# Nanobody design against the molybdopterin synthase sulfur carrier subunit

The target, the molybdopterin synthase sulfur carrier subunit from Alphaproteobacteria: MTNVGHNSGDAAASQRHVVTVSLPTALVRLFPGSPNQVQIEARDVAEVVDGLEERWPGMRDRLTDSRPSIRKHLNIFVGADKAQLDTPVSAGTKVTILTAMSGG

The starting binder, a nanobody (VHH): QVQLQESGGGLVQAGGSLRLSCAASGQSFSDYLMGWFRQAPGKEREFVALIAGRFSIRYYADSVQGRFTISRDNAETTVYLQMNSLKPEDTAVYYCAANLRRFTDDAEDYDYWGQGTQVTVSS

This is the structural model for those sequences.
Amino acid sequence: MTNVGHNSGDAAASQRHVVTVSLPTALVRLFPGSPNQVQIEARDVAEVVDGLEERWPGMRDRLTDSRPSIRKHLNIFVGADKAQLDTPVSAGTKVTILTAMSGG
Amino acid sequence: QVQLQESGGGLVQAGGSLRLSCAASGQSFSDYLMGWFRQAPGKEREFVALIAGRFSIRYYADSVQGRFTISRDNAETTVYLQMNSLKPEDTAVYYCAANLRRFTDDAEDYDYWGQGTQVTVSS
């Protein structure tokens, strides 16, 4: 018996959550007027990047490559966990962007 | 081309809370960077908080970080400032301000201003 044509793939749109985003000083220096810490409403890390790009054009290119993925010289953490662009965020979570290569 | 009207100021005891509202009228509310500033007698107007963009980016002055929360309601075209753990040093006239998409804590960069609402925090 073949599968019935019920569509179970309708994902409920996840809510955006207010998260604190910590930017490394090296990134802030490249984008005058940007601060080391802001809050952003986002569903996942990709939307954090979208919010940063909206306010400081060119930040996406510094954070991601064309695949897209997080650039190899950066680490992005959601809380204590290393994240990818599709990593979801939850309310009150800190998203930390670090330039990992200098410290080993 | 936005008009701003603050409300919700008043007298509150130290340690208390107060919520300010800023009603905006005009088109393209969600395109504006909305900020709160305050001015105590004899002092310069100082930045308090801002909210901007489709992702509601928020930024706070160090002196209010963790105590104040800025938010907005696009359907009501209103910005809020929730002020908790109030101190006598928070006593000031609070102003709502707006500019078009320039991330800034400098009052001179804001093009539109409300009339202000008084917040008085007694010890």
């Amino acid at each position: 018996m073949t599968n019935v044509g019920h569509n179970s793939g309708d994902a409920a749109a996840s809510q955006r959550h207010v998260v604190t985003v910590s930017l490394p000083t090296a990134l802030v220096r490249l984008f005058p007027g940007s601060p080391n810490q802001v809050q952003i409403e986002a569903r996942d890390v990709a939307e954090v990047v979208d919010g940063l790009e909206e306010r400081w054009p060119g930040m996406r290119d510094r954070l991601t490559d064309s695949r897209p993925s997080i650039r190899k010289h950066l680490n992005i953490f959601v809380g204590a966990d290393k994240a990818q662009l599709d990593t979801p965020v939850s309310a009150g979570t800190k998203v930390t962007i670090l330039t990992a290569m200098s410290g080993g | 081309q936005v008009q701003l009207q603050e409300s919700g100021g008043g007298l509150v005891q130290a340690g208390g809370s107060l919520r300010l509202s800023c009603a905006a009228s005009g088109q393209s509310f969600s395109d504006y960077l909305m900020g709160w500033f305050r001015q105590a007698p004899g002092k310069e107007r100082e930045f308090v908080a801002l909210i901007a963009g489709r992702f509601s980016i928020r930024y706070y002055a160090d002196s209010v970080q963790g105590r104040f929360t800025i938010s907005r309601d696009n359907a009501e075209t209103t910005v809020y400032l929730q002020m908790n753990s109030l101190k006598p040093e928070d006593t000031a006239v609070y102003y709502c301000a707006a500019n078009l998409r320039r991330f800034t804590d400098d009052a001179e960069d804001y093009d539109y201003w409300g009339q202000g609402t008084q917040v008085t925090v007694s010890s």

The site on the target spans a strand carrying Val38, Gln39, Ile40 and Glu41, a helix carrying Glu47, Asp50, Gly51, Glu54 and Arg55, and loop residues including Arg16, Pro35 and Trp56. The nanobody meets it through its CDR2 and CDR3 loops. Numbering runs sequentially along each chain and follows no antibody scheme.

All structures here are predicted, and every verdict on binding comes from scoring their interfaces, with nothing measured. Each mutant is made from the running best, initially the starting binder, and compared with it.

## Around the target's Pro35, Val38 and Arg55

Q: The binder's Tyr59, in CDR2, rests against the target's Pro35 and Val38. What does Y59R do?

A: The mutant scores far below the running best. The prediction cannot place it reliably on the target, so its contacts are unknown. Proline and valine offer a nonpolar surface, which probably suits a tyrosine ring better than a flexible, charged arginine.

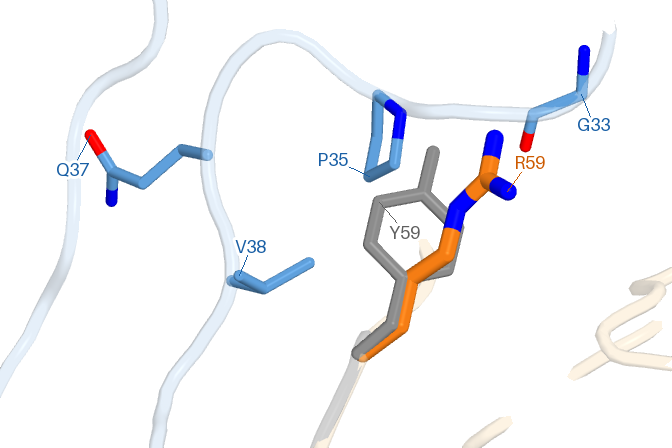
Y59R overlaid on the earlier design's pose, with the old side chain in gray, the new one in orange and the target's Gly33, Pro35, Gln37 and Val38 in blue. Each close-up shows one of several predicted models, with close polar atoms joined by dashes; only those that persist from model to model count as bonds in the text.

Q: In CDR1, the binder's Leu33 only grazes the target's Arg55. How does L33N fare?

A: It comes out far behind in the prediction, with no dependable binding arrangement. So slight a contact does not explain the loss. Leucine may support the nanobody's own loops in a way that polar asparagine cannot.

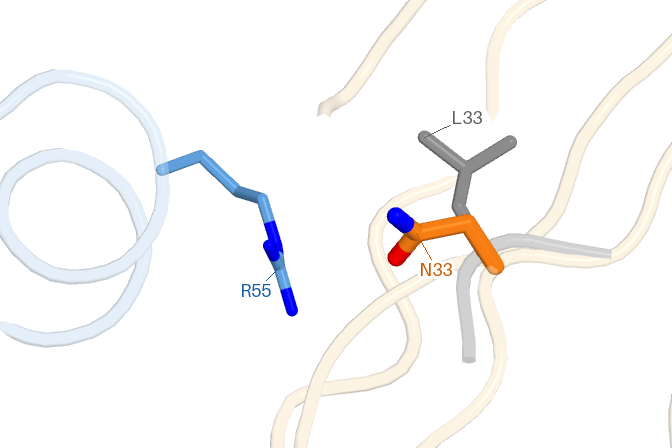
L33N shown with the target's Arg55.

Q: Ile57 of the binder's CDR2 lies against the target's Val38, Ile40, Gly51 and Arg55. What follows from I57E?

A: This mutant scores far below the running best, and its position on the target is uncertain. Although glutamate could in principle pair with Arg55, it would also bring a charge against Val38 and Ile40. Stripping water from a carboxylate in such nonpolar surroundings is likely to be costly.

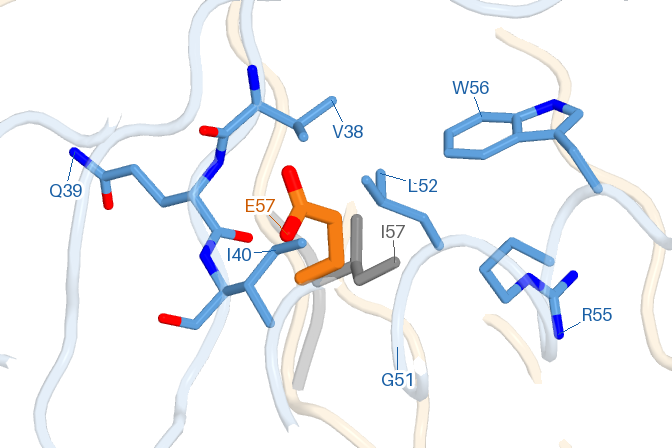
I57E overlaid on the earlier pose, among target residues including Val38, Ile40, Gly51 and Arg55.

Q: From CDR3, the binder's Phe103 contacts the target's Pro35 and Trp56. How does F103M compare?

A: The prediction puts it far behind and yields no trustworthy complex. Methionine is still hydrophobic, but it is flexible and lacks a flat face. Proline and tryptophan both pair well with aromatic rings, so shape may matter here as much as hydrophobicity.

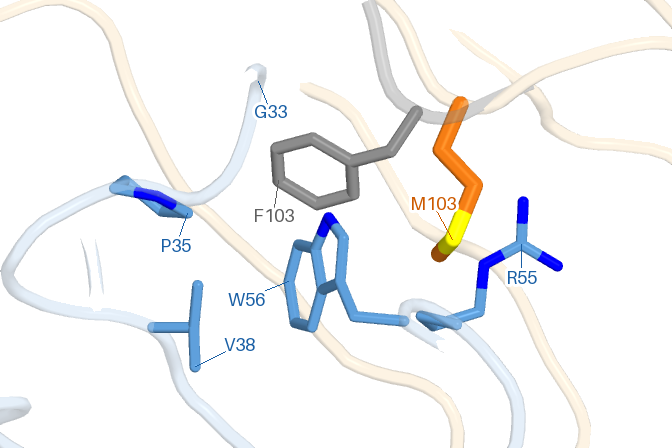
F103M superimposed on the earlier pose, with the target's Pro35, Arg55 and Trp56.

Q: Y59W puts a different aromatic ring where the binder's Tyr59 meets the target's Pro35 and Val38. What is the result?

A: The tryptophan mutant scores far below the running best. No convincing placement emerges. Since arginine also loses here, the position seems to depend on tyrosine's particular size and shape, or perhaps its hydroxyl, beyond aromatic character alone.

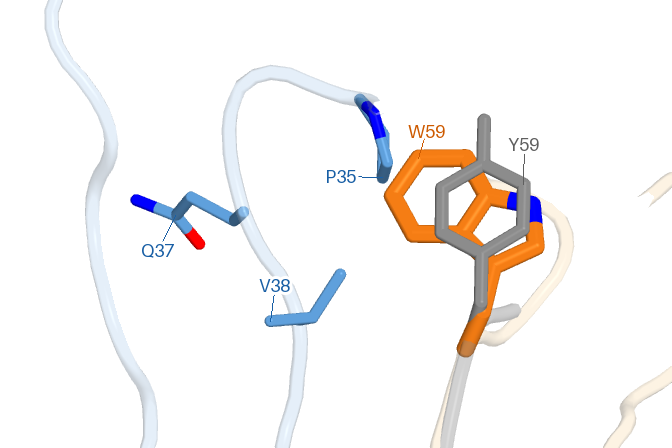
Y59W beside the target's Pro35, Gln37 and Val38.

Q: F103Y adds a hydroxyl to the binder ring that lies against the target's Pro35 and Trp56. Where does this mutant land?

A: It lands far behind in the prediction, with a complex too uncertain to interpret. The hydroxyl lengthens the side chain and makes its tip polar, so it may crowd a neighbour or be buried without a hydrogen-bond partner.

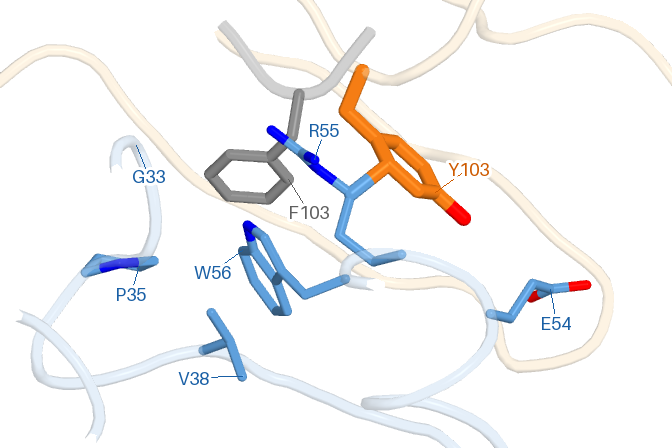
F103Y with target residues including Pro35, Glu54, Arg55 and Trp56.

## CDR2 between helix and strand

Q: The binder's Ala52 sets its methyl group against Arg55 on the target helix. What happens with A52Q?

A: The mutant scores far below the running best and has no well-defined position on the target. Glutamine can accept a hydrogen bond from arginine, but it needs much more room than alanine, and that room is probably lacking.

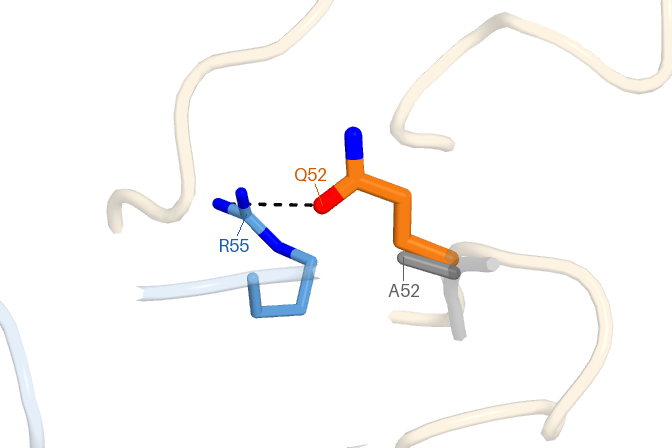
A52Q next to the target's Arg55.

Q: The binder's Arg58 forms a backbone-to-backbone hydrogen bond with the target's Gln39, lies along Gln39 and Glu41, and makes a salt bridge to Glu41. What does R58L do?

A: It comes out far behind in the prediction, leaving no reliable contacts to inspect. Leucine could keep the backbone bond but cannot pair with a carboxylate. Loss of the salt bridge beside this polar face of the strand is a likely cause.

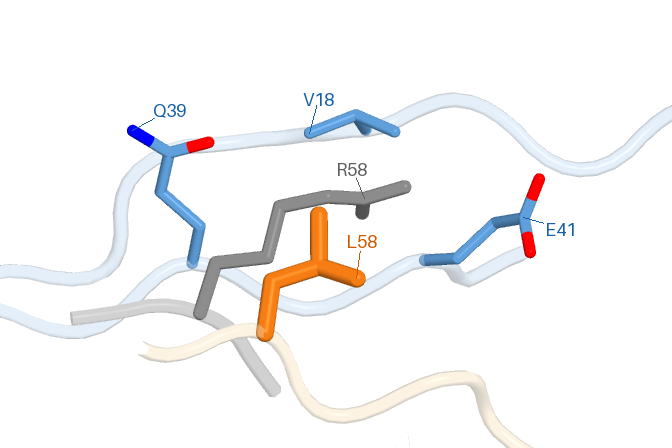
R58L with the target's Val18, Gln39 and Glu41.

## The margins of the interface

Q: Arg102, in the binder's CDR3, has no consistent contact with the target. How does R102K fare?

A: This mutant scores above the running best and takes its place, so R102K is carried forward. Lys102 makes no lasting target contact either, so direct contacts do not explain the gain. Lysine keeps the positive charge with a smaller end group and might influence how the loop presents neighbouring Phe103.

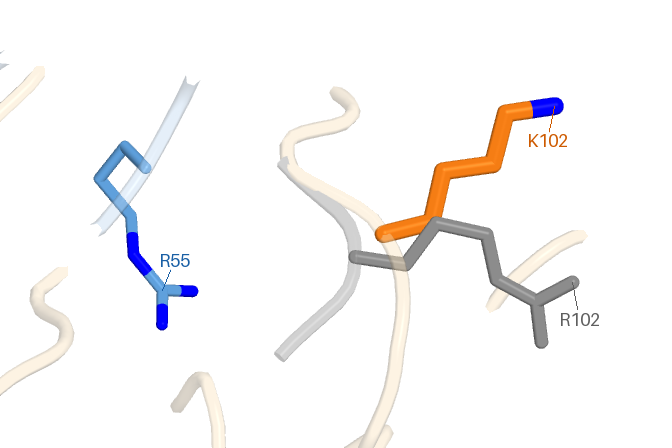
R102K shown with the target's Arg55.

Q: The binder's Gly53, in CDR2, just brushes the target's Glu54. What comes of G53H?

A: It falls far behind the Lys102 design in the prediction, and no clear binding mode appears. Glycine takes up minimal space and allows backbone angles that other residues resist. A histidine ring could crowd the target helix or distort the binder's loop.

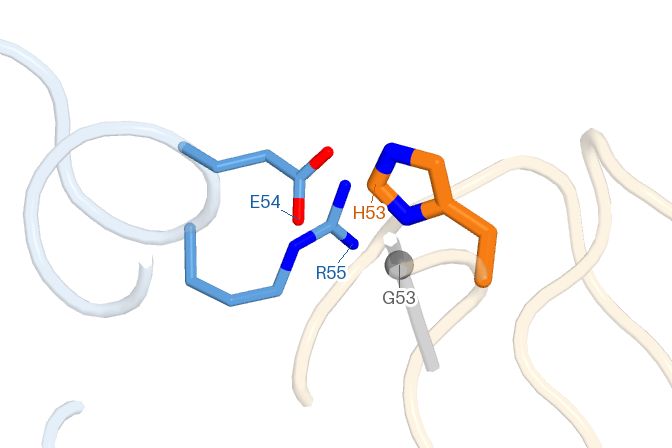
G53H placed on the earlier pose, near the target's Glu54 and Arg55.

Q: G53D gives the same binder glycine, at the edge of the target's Glu54, a short acidic side chain. How does it compare?

A: Aspartate also scores far below the running best, without a credible placement. Repulsion from Glu54 may contribute, but it would not account for histidine. A need for glycine's small size or backbone freedom fits both mutants.

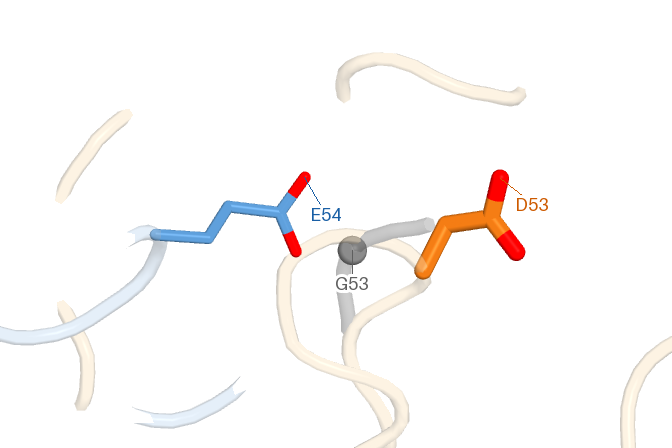
G53D overlaid on the earlier pose, with the target's Glu54.

## The surface around the target's Trp56

Q: In the running best, the binder's Ile57 touches the target's Val38, Ile40, Arg55 and Trp56. What is the effect of I57R?

A: The mutant comes out far behind in the prediction, which leaves its docking unresolved. Both a negative and a positive side chain have now lost here, suggesting that this largely nonpolar patch disfavors charge of either sign.

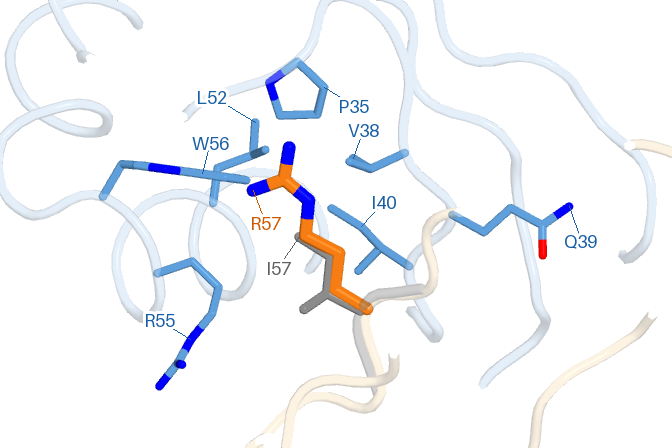
I57R set on the earlier pose, among target residues including Val38, Ile40, Arg55 and Trp56.

Q: The binder's Phe103 now lies against the target's Arg55 as well as Pro35 and Trp56. What does F103L do?

A: With leucine, the design scores far below the running best, and the modelled complex is unreliable. Like methionine, leucine is nonpolar but has no ring, and it probably cannot cover this surface as phenylalanine does.

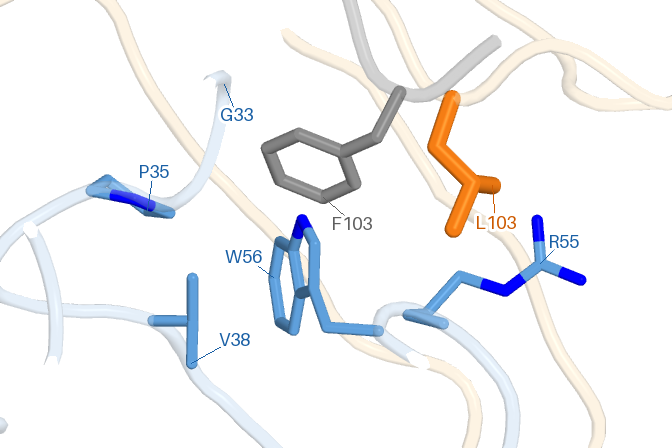
F103L superimposed on the earlier pose, with the target's Pro35, Arg55 and Trp56.

Q: F103Y is now made with Lys102 next door, replacing the binder phenylalanine that contacts the target's Pro35, Arg55 and Trp56. How does it fare in this setting?

A: Again it comes out far behind in the prediction, with no settled position on the target. The same result beside either Arg102 or Lys102 points to the added hydroxyl as the likely difficulty.

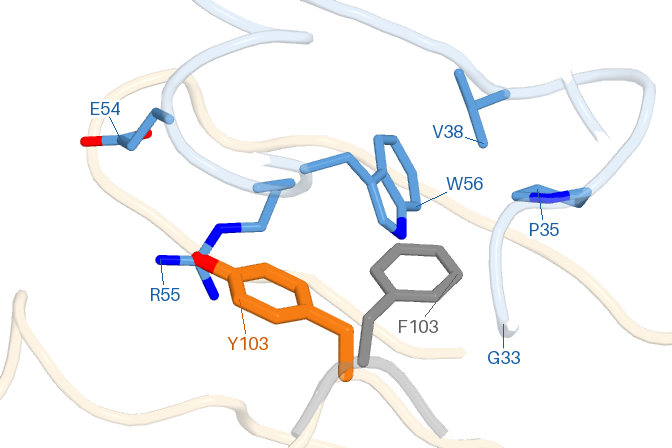
F103Y among the target's Gly33, Pro35, Val38, Glu54, Arg55 and Trp56.

Q: I57L moves the branch point of the binder side chain that meets the target's Val38, Ile40, Arg55 and Trp56. What is the result?

A: The mutant comes out ahead in the prediction and becomes the running best, carrying I57L alongside R102K. Leu57 touches the same target residues, so the gain is not explained by new partners. Leucine keeps the size and nonpolar character of isoleucine while branching farther from the backbone, which may give a more comfortable fit between strand and helix.

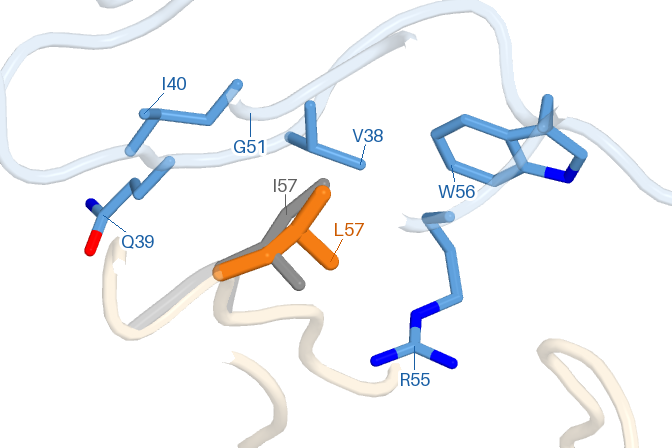
I57L with target residues including Val38, Ile40, Arg55 and Trp56.

Q: In this design, the binder's Ala52 makes only light contact with the target's Arg55. What happens with A52V?

A: It scores far below the running best, and the prediction offers no firm picture of the complex. Nonpolar valine and polar glutamine both lose at this position, so added bulk is the likeliest shared problem, whether against the target or within the nanobody.

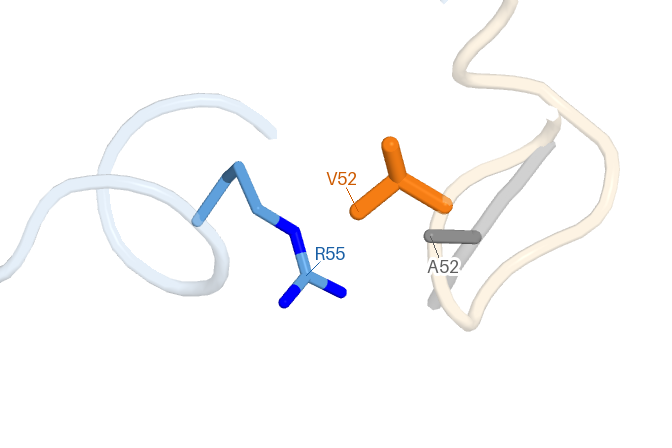
A52V overlaid on the earlier pose, beside the target's Arg55.

## The whole interface

The overall best design carries I57L and R102K. It scores far above the starting binder, and its interface is predicted with confidence.

Its sequence: QVQLQESGGGLVQAGGSLRLSCAASGQSFSDYLMGWFRQAPGKEREFVALIAGRFSLRYYADSVQGRFTISRDNAETTVYLQMNSLKPEDTAVYYCAANLRKFTDDAEDYDYWGQGTQVTVSS

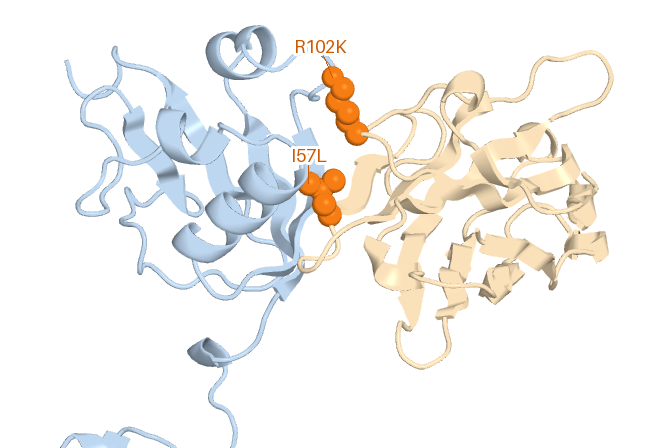
The whole final complex, with the target in pale blue, the binder in pale orange and the side chains changed by I57L and R102K as orange spheres.

In the model, CDR2 carries most of the interface. The backbones of the binder's Phe55 and Arg58 hydrogen-bond to the target strand's backbone at Glu41 and Gln39, respectively. The binder's Arg54 forms a salt bridge with the target's Glu54, its Ser56 touches the target's Glu41, and its Phe55 rests on the target's Arg16, Glu47, Asp50 and Gly51. No mutant alters binder positions 54 to 56, so their side-chain preferences are untested.

Among the binder residues compared, the predictions favor a branched nonpolar side chain at 57, preferably leucine, against the target's Val38, Ile40, Arg55 and Trp56. They favor arginine at 58 to pair with the target's Glu41, tyrosine at 59 on its Pro35, and phenylalanine at 103 across its Pro35, Arg55 and Trp56. Around these, they prefer the binder's Ala52, Gly53, Leu33 and Lys102, despite little or no direct contact.

The predictions disfavor charge at 57, added bulk at 52 or 53, leucine at 58, asparagine at 33, and arginine or tryptophan at 59. At 103, they favor keeping the plain phenyl ring over either an aliphatic replacement or an added hydroxyl.